# Shaping a nanobody for a mussel fatty acid-binding protein

The target is fatty acid-binding protein 1, liver-like isoform X2, from Mytilus.

Target sequence, possibly a single domain: MSNFLGKWKGDGSSFVNFEAFAKASGLPDEVYEKLKQGTYSLEFSRNGDTWSYEVVSSILPTKTYTFQPGIEVSTTDLFGKASKFIAVFDSDSKMTLQEQAEMMDWQNITVTREIKEDVMLMDVELENGVKMSQEFTRC

Starting nanobody, numbered sequentially along the chain: ELQLVESGGGLVQAGGSLTVSCAASGSSFINFTLGWSRQAPGKERELVAEISSRGTTKYADTVKGRFTISRDNAKNTLYLQMNSLKPEDTAMYYCAALYSASALPLEIGYWGQGTQVTVSG

The predicted pose of the binder on its target:
């Protein structure tokens, strides 16, 4: 049984080190400003061995990804640019996602999500070590 | 909010040349990947050319060697120089700006209203 299942909410008020991260990652000014003002809802679900997570936001289109733990997922964006990721659950309360994307020159980006009680801390770390974080609360 | 407006379309004879432009306003497009798509009547929209924020270009096979994409970040303007035009190049040409990152996930795009290029032959 995984503590990730269900709905989580967050917004830009819990961002830590977002400005430095945006500069290091090449985030466009328009996108940086939108993300700061947005609200976000995450939902983790599963159907058999297949997991889904869906992100709903006040400022971006809804996106849903499906994955099987430890198995690489390949996706493409609106310009046909490729990305791939592998997600693993380190425990019922911790997961790690490794991503490479053509848009980011294939650098390895690590996303870590860890749950303590009803709070999930998400860290996003660039290959050069620059990291931001955000908190989500179970809802 | 970032807005894109194309200009420079028109009627040109086969074998001719034309430059279309895309002016961005409301925000800088510096860190976006930019591109030109086209849609001919009765056909699906196709990507013609793209240029990354670092200047790396990519072209559809149908236009390689004839079209050149470029960006002027100081003027917030994207260009497509089209040479050796063919009747098959007749289409509405759309400017686009895209940023995506799957880990978040994040995908956001902006499009203009298009400029018509008609190649008579």
């Amino acid at each position: 049984m995984s503590n990730f299942l269900g709905k989580w909410k967050g917004d830009g008020s819990s961002f830590v080190n977002f400005e430095a991260f945006a500069k290091a990652s090449g985030l466009p000014d328009e996108v940086y400003e939108k993300l700061k003002q947005g609200t976000y809802s995450l939902e983790f679900s599963r159907n058999g061995d297949t997991w889904s997570y869906e992100v709903v936001s006040s400022i971006l289109p809804t996106k849903t990804y499906t994955f099987q733990p430890g198995i690489e997922v390949s996706t493409t964006d609106l310009f046909g640019k490729a990305s791939k990721f592998i997600a693993v659950f380190d425990s019922d309360s911790k997961m790690t996602l490794q991503e490479q994307a053509e848009m980011m020159d294939w650098q390895n980006i690590t996303v870590t999500r860890e749950i303590k009680e009803d709070v999930m801390l998400m860290d996003v770390e660039l290959e050069n070590g620059v990291k931001m974080s955000q908190e989500f609360t179970r809802c | 909010e970032l807005q894109l407006v194309e200009s420079g379309g028109g009627l040109v004879q086969a074998g001719g040349s034309l430059t279309v432009s895309c002016a961005a306003s409301g925000s800088s497009f510096i860190n976006f990947t930019l591109g030109w798509s086209r849609q001919a009547p009765g056909k699906e929209r196709e990507l013609v050319a793209e240029i990354s924020s670092r200047g790396t270009t990519k072209y559809a096979d149908t236009v390689k060697g004839r079209f050149t994409i470029s960006r002027d970040n100081a003027k917030n303007t994207l260009y497509l120089q089209m040479n050796s035009l063919k009747p098959e190049d007749t289409a509405m040409y759309y400017c686009a700006a895209l940023y995506s990152a799957s880990a978040l996930p994040l995908e956001i795009g902006y499009w203009g209203q298009g400029t018509q290029v008609t190649v008579s032959g």

All structures and binding outcomes here are computed predictions, with no experimental measurements behind them.

## CDR3 and its supporting loops

What happens to binding if we go with Leu106→Val in the nanobody's CDR3? Predicted binding gets much weaker. Leucine rests against the target's hydrophobic Val31, Leu35 and Leu60, while the mutant has no reliable bound arrangement. In this setting, the shorter valine may not reach far enough.

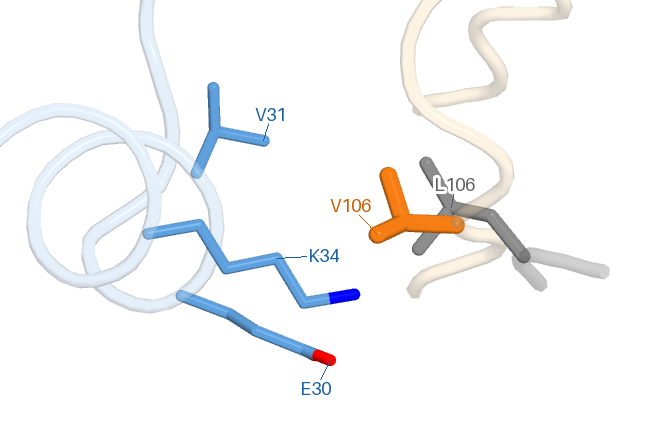
Leu106→Val near target Glu30, Val31 and Lys34, with the old binder overlaid on the new pose, the old side chain gray, the new one orange and target residues blue. In every panel, a dashed line is a polar contact in that particular model; some don't hold up in repeat predictions, and the text doesn't count them.

Does Ala97→Glu + Leu98→Met + Glu107→Leu improve on the starting design? No, predicted affinity drops sharply. In the original CDR3, Ala97 grazes target Phe79, Leu98 lies against target Asp77, Leu78, Phe79 and Met103, and Glu107 forms a salt bridge with target Lys63. The mutant cannot be placed with confidence. Removing that bridge or putting a charge beside the phenylalanine could each be costly.

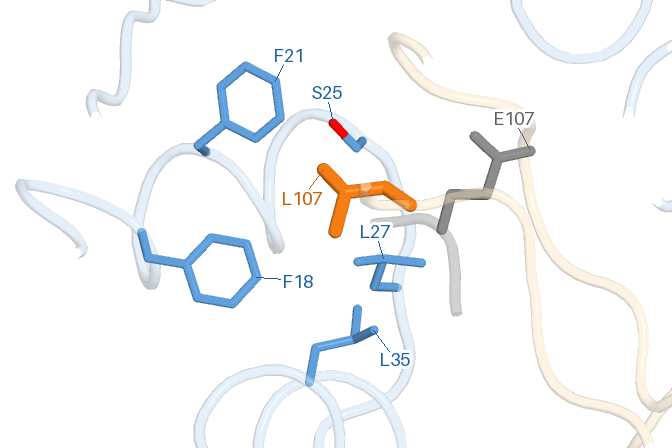
Glu107→Leu, with the old binder overlaid on the new pose, near target Phe18, Phe21, Leu27 and Leu35.

Where does Tyr99→Phe + Ser102→Arg + Ala103→Arg stand relative to the start? Far behind in predicted binding. Binder Tyr99 meets target Leu27 and Pro28, while the small Ser102 and Ala103 of CDR3 hydrogen-bond to target Glu99, the alanine through its backbone. No dependable complex emerges for the mutant. Two arginines may be too bulky here, even beside an acid.

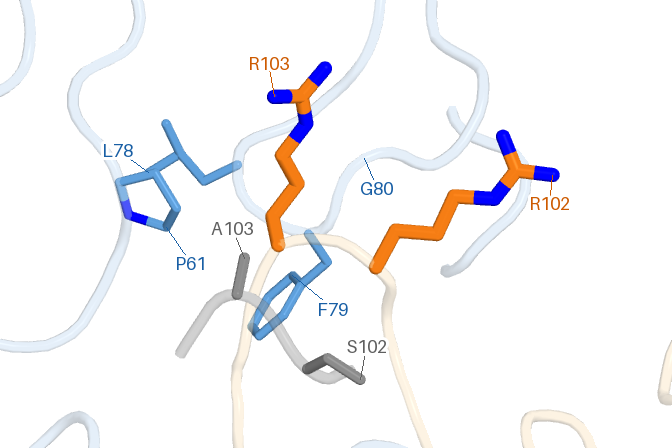
Ser102→Arg + Ala103→Arg, with the old binder overlaid on the new pose, near target Pro61, Leu78 and Phe79.

Is the effect of Asn31→Tyr + Ala103→Tyr + Glu107→Arg positive, negative or null? Strongly negative for predicted affinity, with the binding geometry left uncertain. Asn31, in CDR1, originally lies along the target's Gly26 to Pro28 loop. Both tyrosines add bulk, and the arginine puts a positive charge where target Lys63 had a negative partner. Any of the three could be responsible.

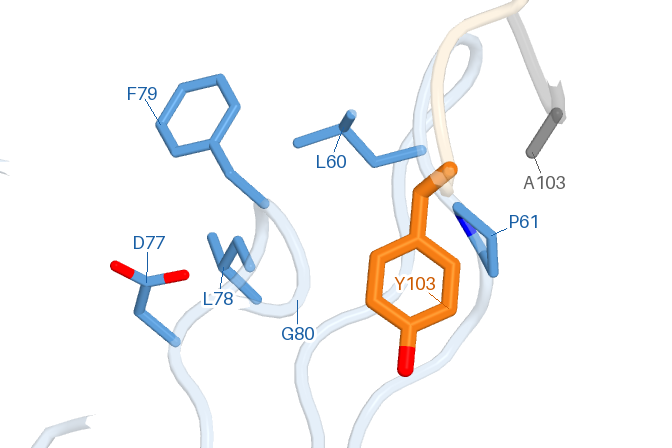
Ala103→Tyr, with the old binder overlaid on the new pose, near target Leu60, Asp77, Leu78 and Phe79.

What does Ala101→Asn alone do to binding? It becomes far weaker in the prediction. This CDR3 alanine only brushes target Glu99, yet the mutant finds no convincing fit. Perhaps a polar amide is hard to bury here without suitable hydrogen-bond partners.

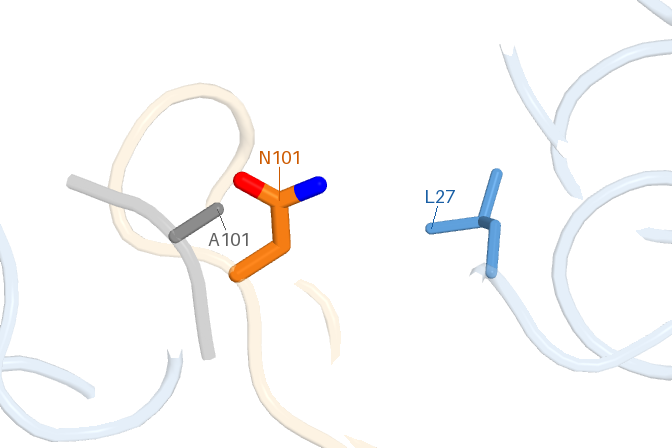
Ala101→Asn with target Leu27.

Is affinity improved by Glu50→Leu + Leu104→Phe + Ile108→Val? No, it is predicted to fall steeply. Glu50 in CDR2 pairs with target Lys81, binder Leu104 skims target Val124, and binder Ile108 leans on target Lys34 and Leu60. The mutant's contacts are too uncertain to read. Leucine cannot keep the salt bridge, but that loss cannot be separated from the two changes in size.

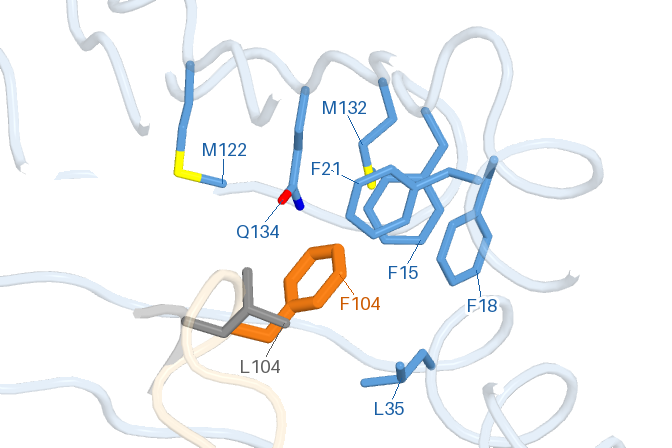
Leu104→Phe among target Phe15, Phe18, Phe21, Met122 and Met132.

Where does Ser100→Ile land against the start, still the best design so far? A long way behind in modelled binding, without a trustworthy complex. The CDR3 serine nestles against target Asp77 and hydrogen-bonds to it. Isoleucine offers a branched hydrocarbon in place of the hydroxyl, probably a poor neighbor for a carboxylate.

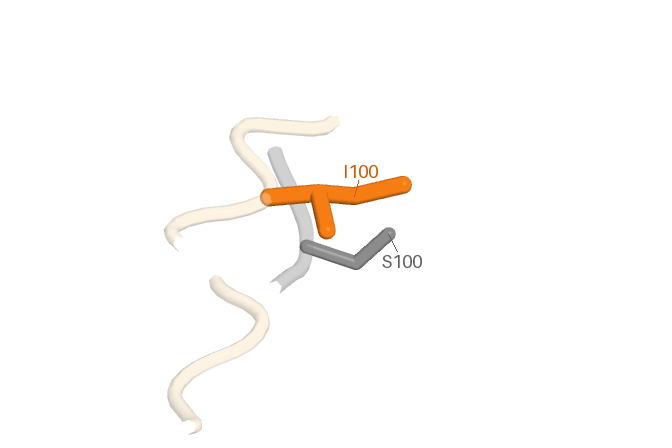
Ser100→Ile, with the old binder overlaid on the new pose and no target residue close enough to draw.

## Around the target's Pro28 loop

Is Asn31→Gly in CDR1 positive, negative or neutral for affinity? Positive, by prediction, and this mutant becomes the best design so far. Asparagine contacts target Gly26, Leu27 and Pro28 and hydrogen-bonds to the backbone of that leucine. Glycine merely grazes the same loop, so the contacts do not explain the gain. It may let CDR1 adopt a less strained shape.

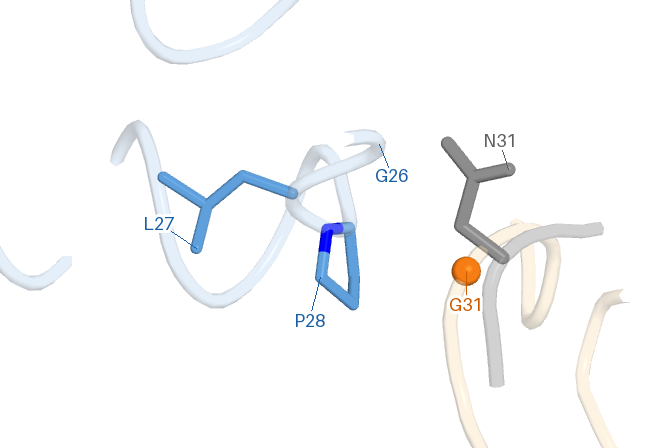
Asn31→Gly beside target Gly26, Leu27 and Pro28.

With Gly31 kept in the binder, what happens if we add Ser27→Phe? Computed binding weakens greatly. This CDR1 serine sits against target Glu30 and hydrogen-bonds to its backbone, whereas the mutant has no well-defined placement. A phenyl ring cannot make the hydroxyl's bonds and may crowd the target's helix.

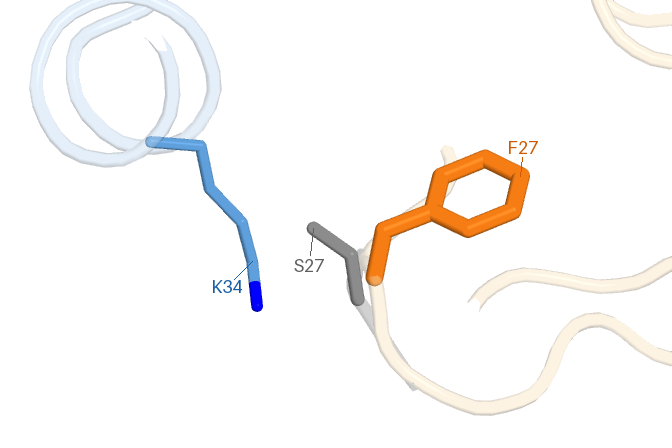
Ser27→Phe, with the old binder overlaid on the new pose, near target Lys34.

Does Tyr99→Gln in CDR3 raise affinity? No, predicted affinity is far lower. Tyrosine covers target Leu27, Pro28 and Val31, and with glutamine the complex becomes unreliable. A flexible polar chain seems a poor substitute for a broad ring on this nonpolar patch.

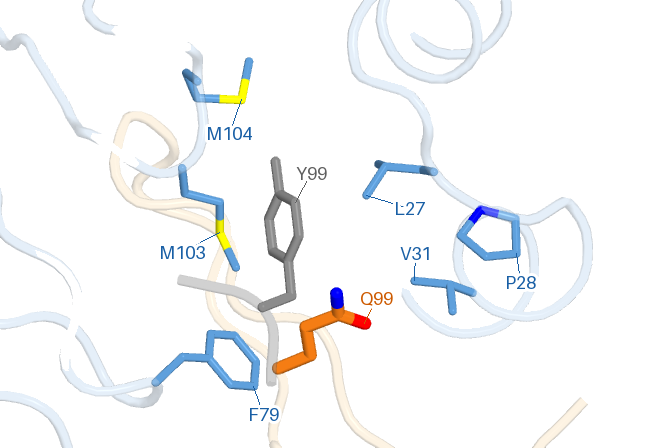
Tyr99→Gln with target Leu27, Pro28, Val31 and Phe79.

How does Gly31→Asp compare with the best design so far? It falls far behind in predicted binding. The binder's glycine lightly touches target Gly26 and Pro28, while aspartate yields no credible arrangement. It adds a charge and restricts the backbone, either of which might be unwelcome against this loop.

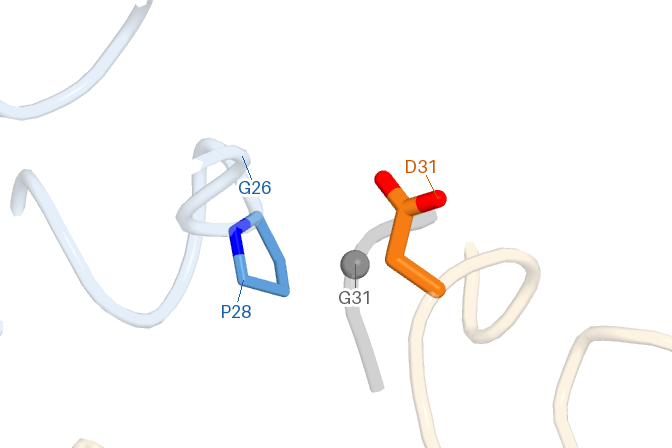
Gly31→Asp beside target Gly26 and Pro28.

## The CDR3 tip and its surroundings

Is the effect of Phe32→Tyr + Leu104→Tyr + Pro105→Gly positive, negative or null? Heavily negative for computed affinity. In CDR1, Tyr32 keeps target Pro28 but trades packing against target Glu30 and Val31 for a hydrogen bond to the glutamate. Binder Tyr104 meets target Met122, as leucine did. The proline's packing against target Tyr53, Val55, Lys63 and Tyr65 dwindles to glancing contact, and CDR3 loses hydrogen bonds to target Ser83 and Glu99. No single replacement can be blamed.

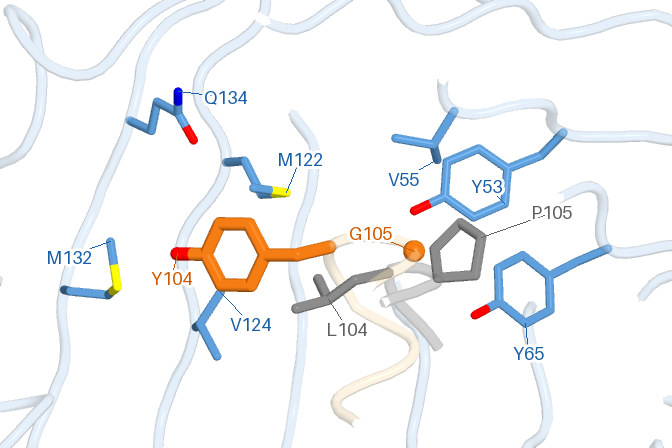
Leu104→Tyr + Pro105→Gly among target Tyr53, Val55, Tyr65, Met122 and Met132.

What happens to binding with Thr56→Arg + Ala101→Leu + Leu106→Val? It is predicted to improve, and all three replacements carry forward. Arg56 in CDR2 just reaches target Glu102, where threonine had no lasting contact. Binder Leu101 exchanges alanine's brush with target Glu99 for packing against target Met104. Binder Val106 keeps target Leu60 and meets target Val31 in place of Leu35. Elsewhere, binder Leu104 gains target Met132, although binder Ser102 gives up hydrogen bonds.

Leu106→Val was very damaging alone in the starting design, so its effect may depend on the surrounding sequence. New hydrophobic packing at binder position 101 could compensate, but this mutant does not isolate it.

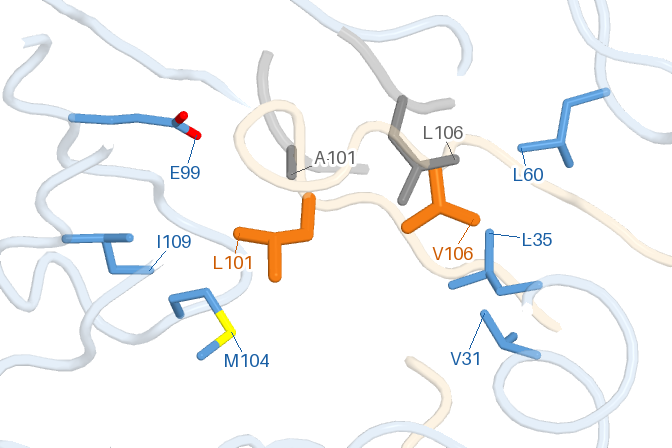
Ala101→Leu + Leu106→Val with target Val31, Leu35, Leu60, Glu99 and Met104.

Does Leu101→Phe improve affinity from here? Yes, predicted affinity rises, giving a new best design so far. The ring keeps target Met104 and also reaches target Phe21, Ile109 and Leu126. Nearby, binder Ala103 settles against target Val124 and binder Leu104 against target Leu35. Phenylalanine appears to fill a hydrophobic pocket that leucine only partly occupies, which would also fit the poor result for asparagine.

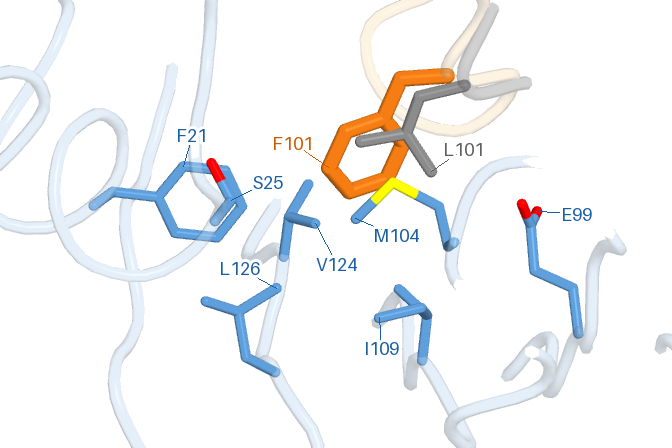
Leu101→Phe among target Phe21, Met104, Ile109 and Leu126.

Where does Tyr99→Asp stand against this design? Far behind in expected affinity. The binder's tyrosine still spans target Leu27, Pro28 and Val31, and the mutant cannot be positioned reliably. As with glutamine, the likely cost is swapping a ring for a polar group on a hydrophobic surface, this time with a charge too.

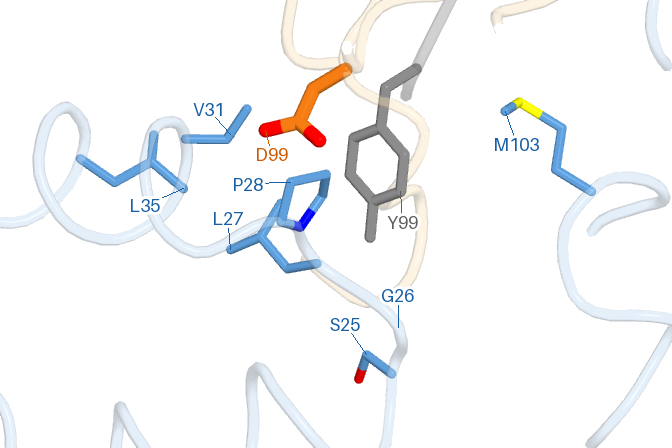
Tyr99→Asp near target Leu27, Pro28 and Val31.

Is Pro105→Gly + Gly109→Ala + Tyr110→His a gain, a loss or neither? Neither: predicted affinity is about the same, and the replacements are not kept. Binder Gly105 loses proline's packing against target Val55, binder position 109 shifts its light touch from target Phe79 to Leu78, and binder His110 preserves a hydrogen bond to target Glu30. Binder Ser100 lets go of target Asp77, but new packing elsewhere, against target Phe79 and Met103, may offset the losses. The proline is evidently dispensable in this combination.

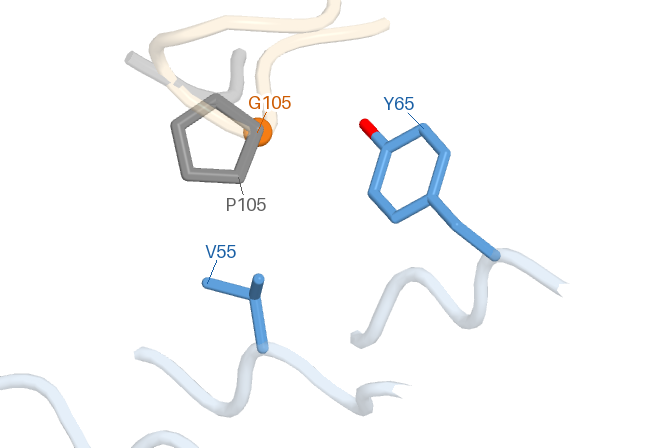
Pro105→Gly beside target Val55 and Tyr65.

What happens if we go with Tyr99→Trp + Phe101→Leu + Ala103→Met? Modelled binding gets much weaker. Tryptophan keeps tyrosine's partners, and methionine reaches target Leu97, Glu99 and Val111 instead of Val124. Leucine, however, retains only target Ile109 from the pocket, and binder Leu104 and Val106 both lose hydrophobic contacts. The earlier comparison of leucine and phenylalanine suggests that this reversal contributes, though the two larger side chains may also displace the loop.

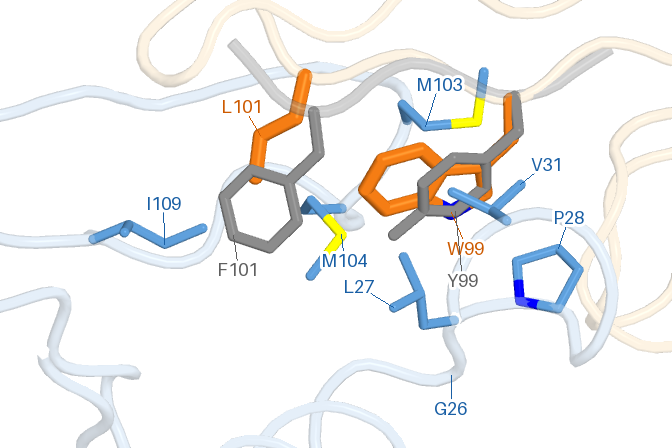
Tyr99→Trp + Phe101→Leu with target Leu27, Pro28, Val31, Met104 and Ile109.

## Beside the target's Lys63

Does Glu107→Trp strengthen binding? No, predicted affinity drops, and the glutamate stays. It makes a salt bridge to target Lys63 and a hydrogen bond to the backbone of target Leu78. Tryptophan still lies against both residues but makes neither polar interaction, and binder Ser100 loses its packing against target Asp77. Extra bulk apparently cannot replace a well-placed carboxylate.

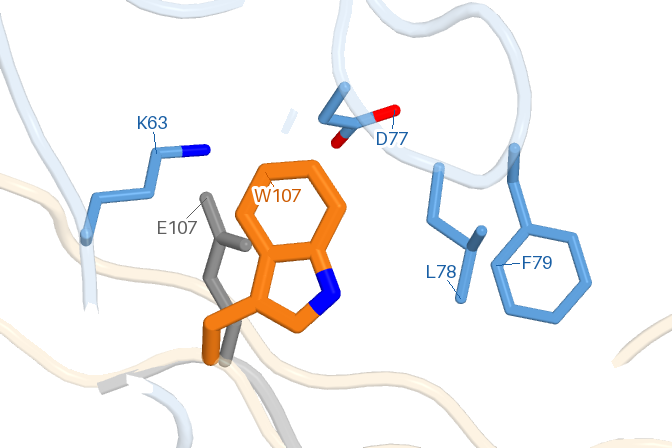
Glu107→Trp with target Lys63, Asp77, Leu78 and Phe79.

## What this target wants from a binder

The best design overall carries Asn31→Gly + Thr56→Arg + Ala101→Phe + Leu106→Val. It is predicted to bind far better than the start, with a confidently modelled interface.

Its sequence is: ELQLVESGGGLVQAGGSLTVSCAASGSSFIGFTLGWSRQAPGKERELVAEISSRGRTKYADTVKGRFTISRDNAKNTLYLQMNSLKPEDTAMYYCAALYSFSALPVEIGYWGQGTQVTVSG

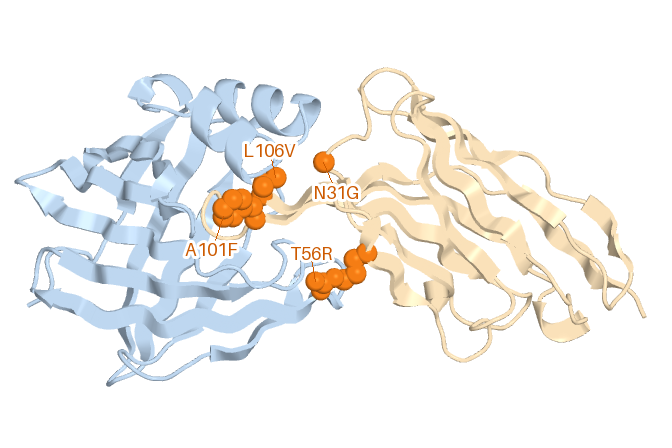
The whole final complex, with the target pale blue, the binder pale orange and side chains that differ from the start as orange spheres.

The predictions favor an interface carried by CDR3, with aromatic side chains at two positions: Phe101 in the pocket of target Phe21, Met104, Ile109 and Leu126, and Tyr99 across target Leu27, Pro28 and Val31. Modest nonpolar side chains at binder positions 103 to 106 extend this packing, though Val106, like Arg56, is supported only in combination.

They also favor keeping the binder's polar anchors: a small hydrogen-bonding Ser100 for target Asp77 and an acidic Glu107 for target Lys63. Binder Ser102 and Tyr110 hydrogen-bond to target Glu99 and Glu30, and CDR2 forms salt bridges with target Lys81, Glu102 and Asp105, although no mutant isolates their value. In CDR1, small residues fare best, with serine at 27 and glycine at 31.

On the binder, the predictions argue against bulky hydrophobic residues at 27 or 100, an amide or acid at 31 or 99, asparagine at 101, and giving up the negative charge at 107. The clearest predicted reward for a larger side chain comes at 101, where the target has a hydrophobic pocket to receive it.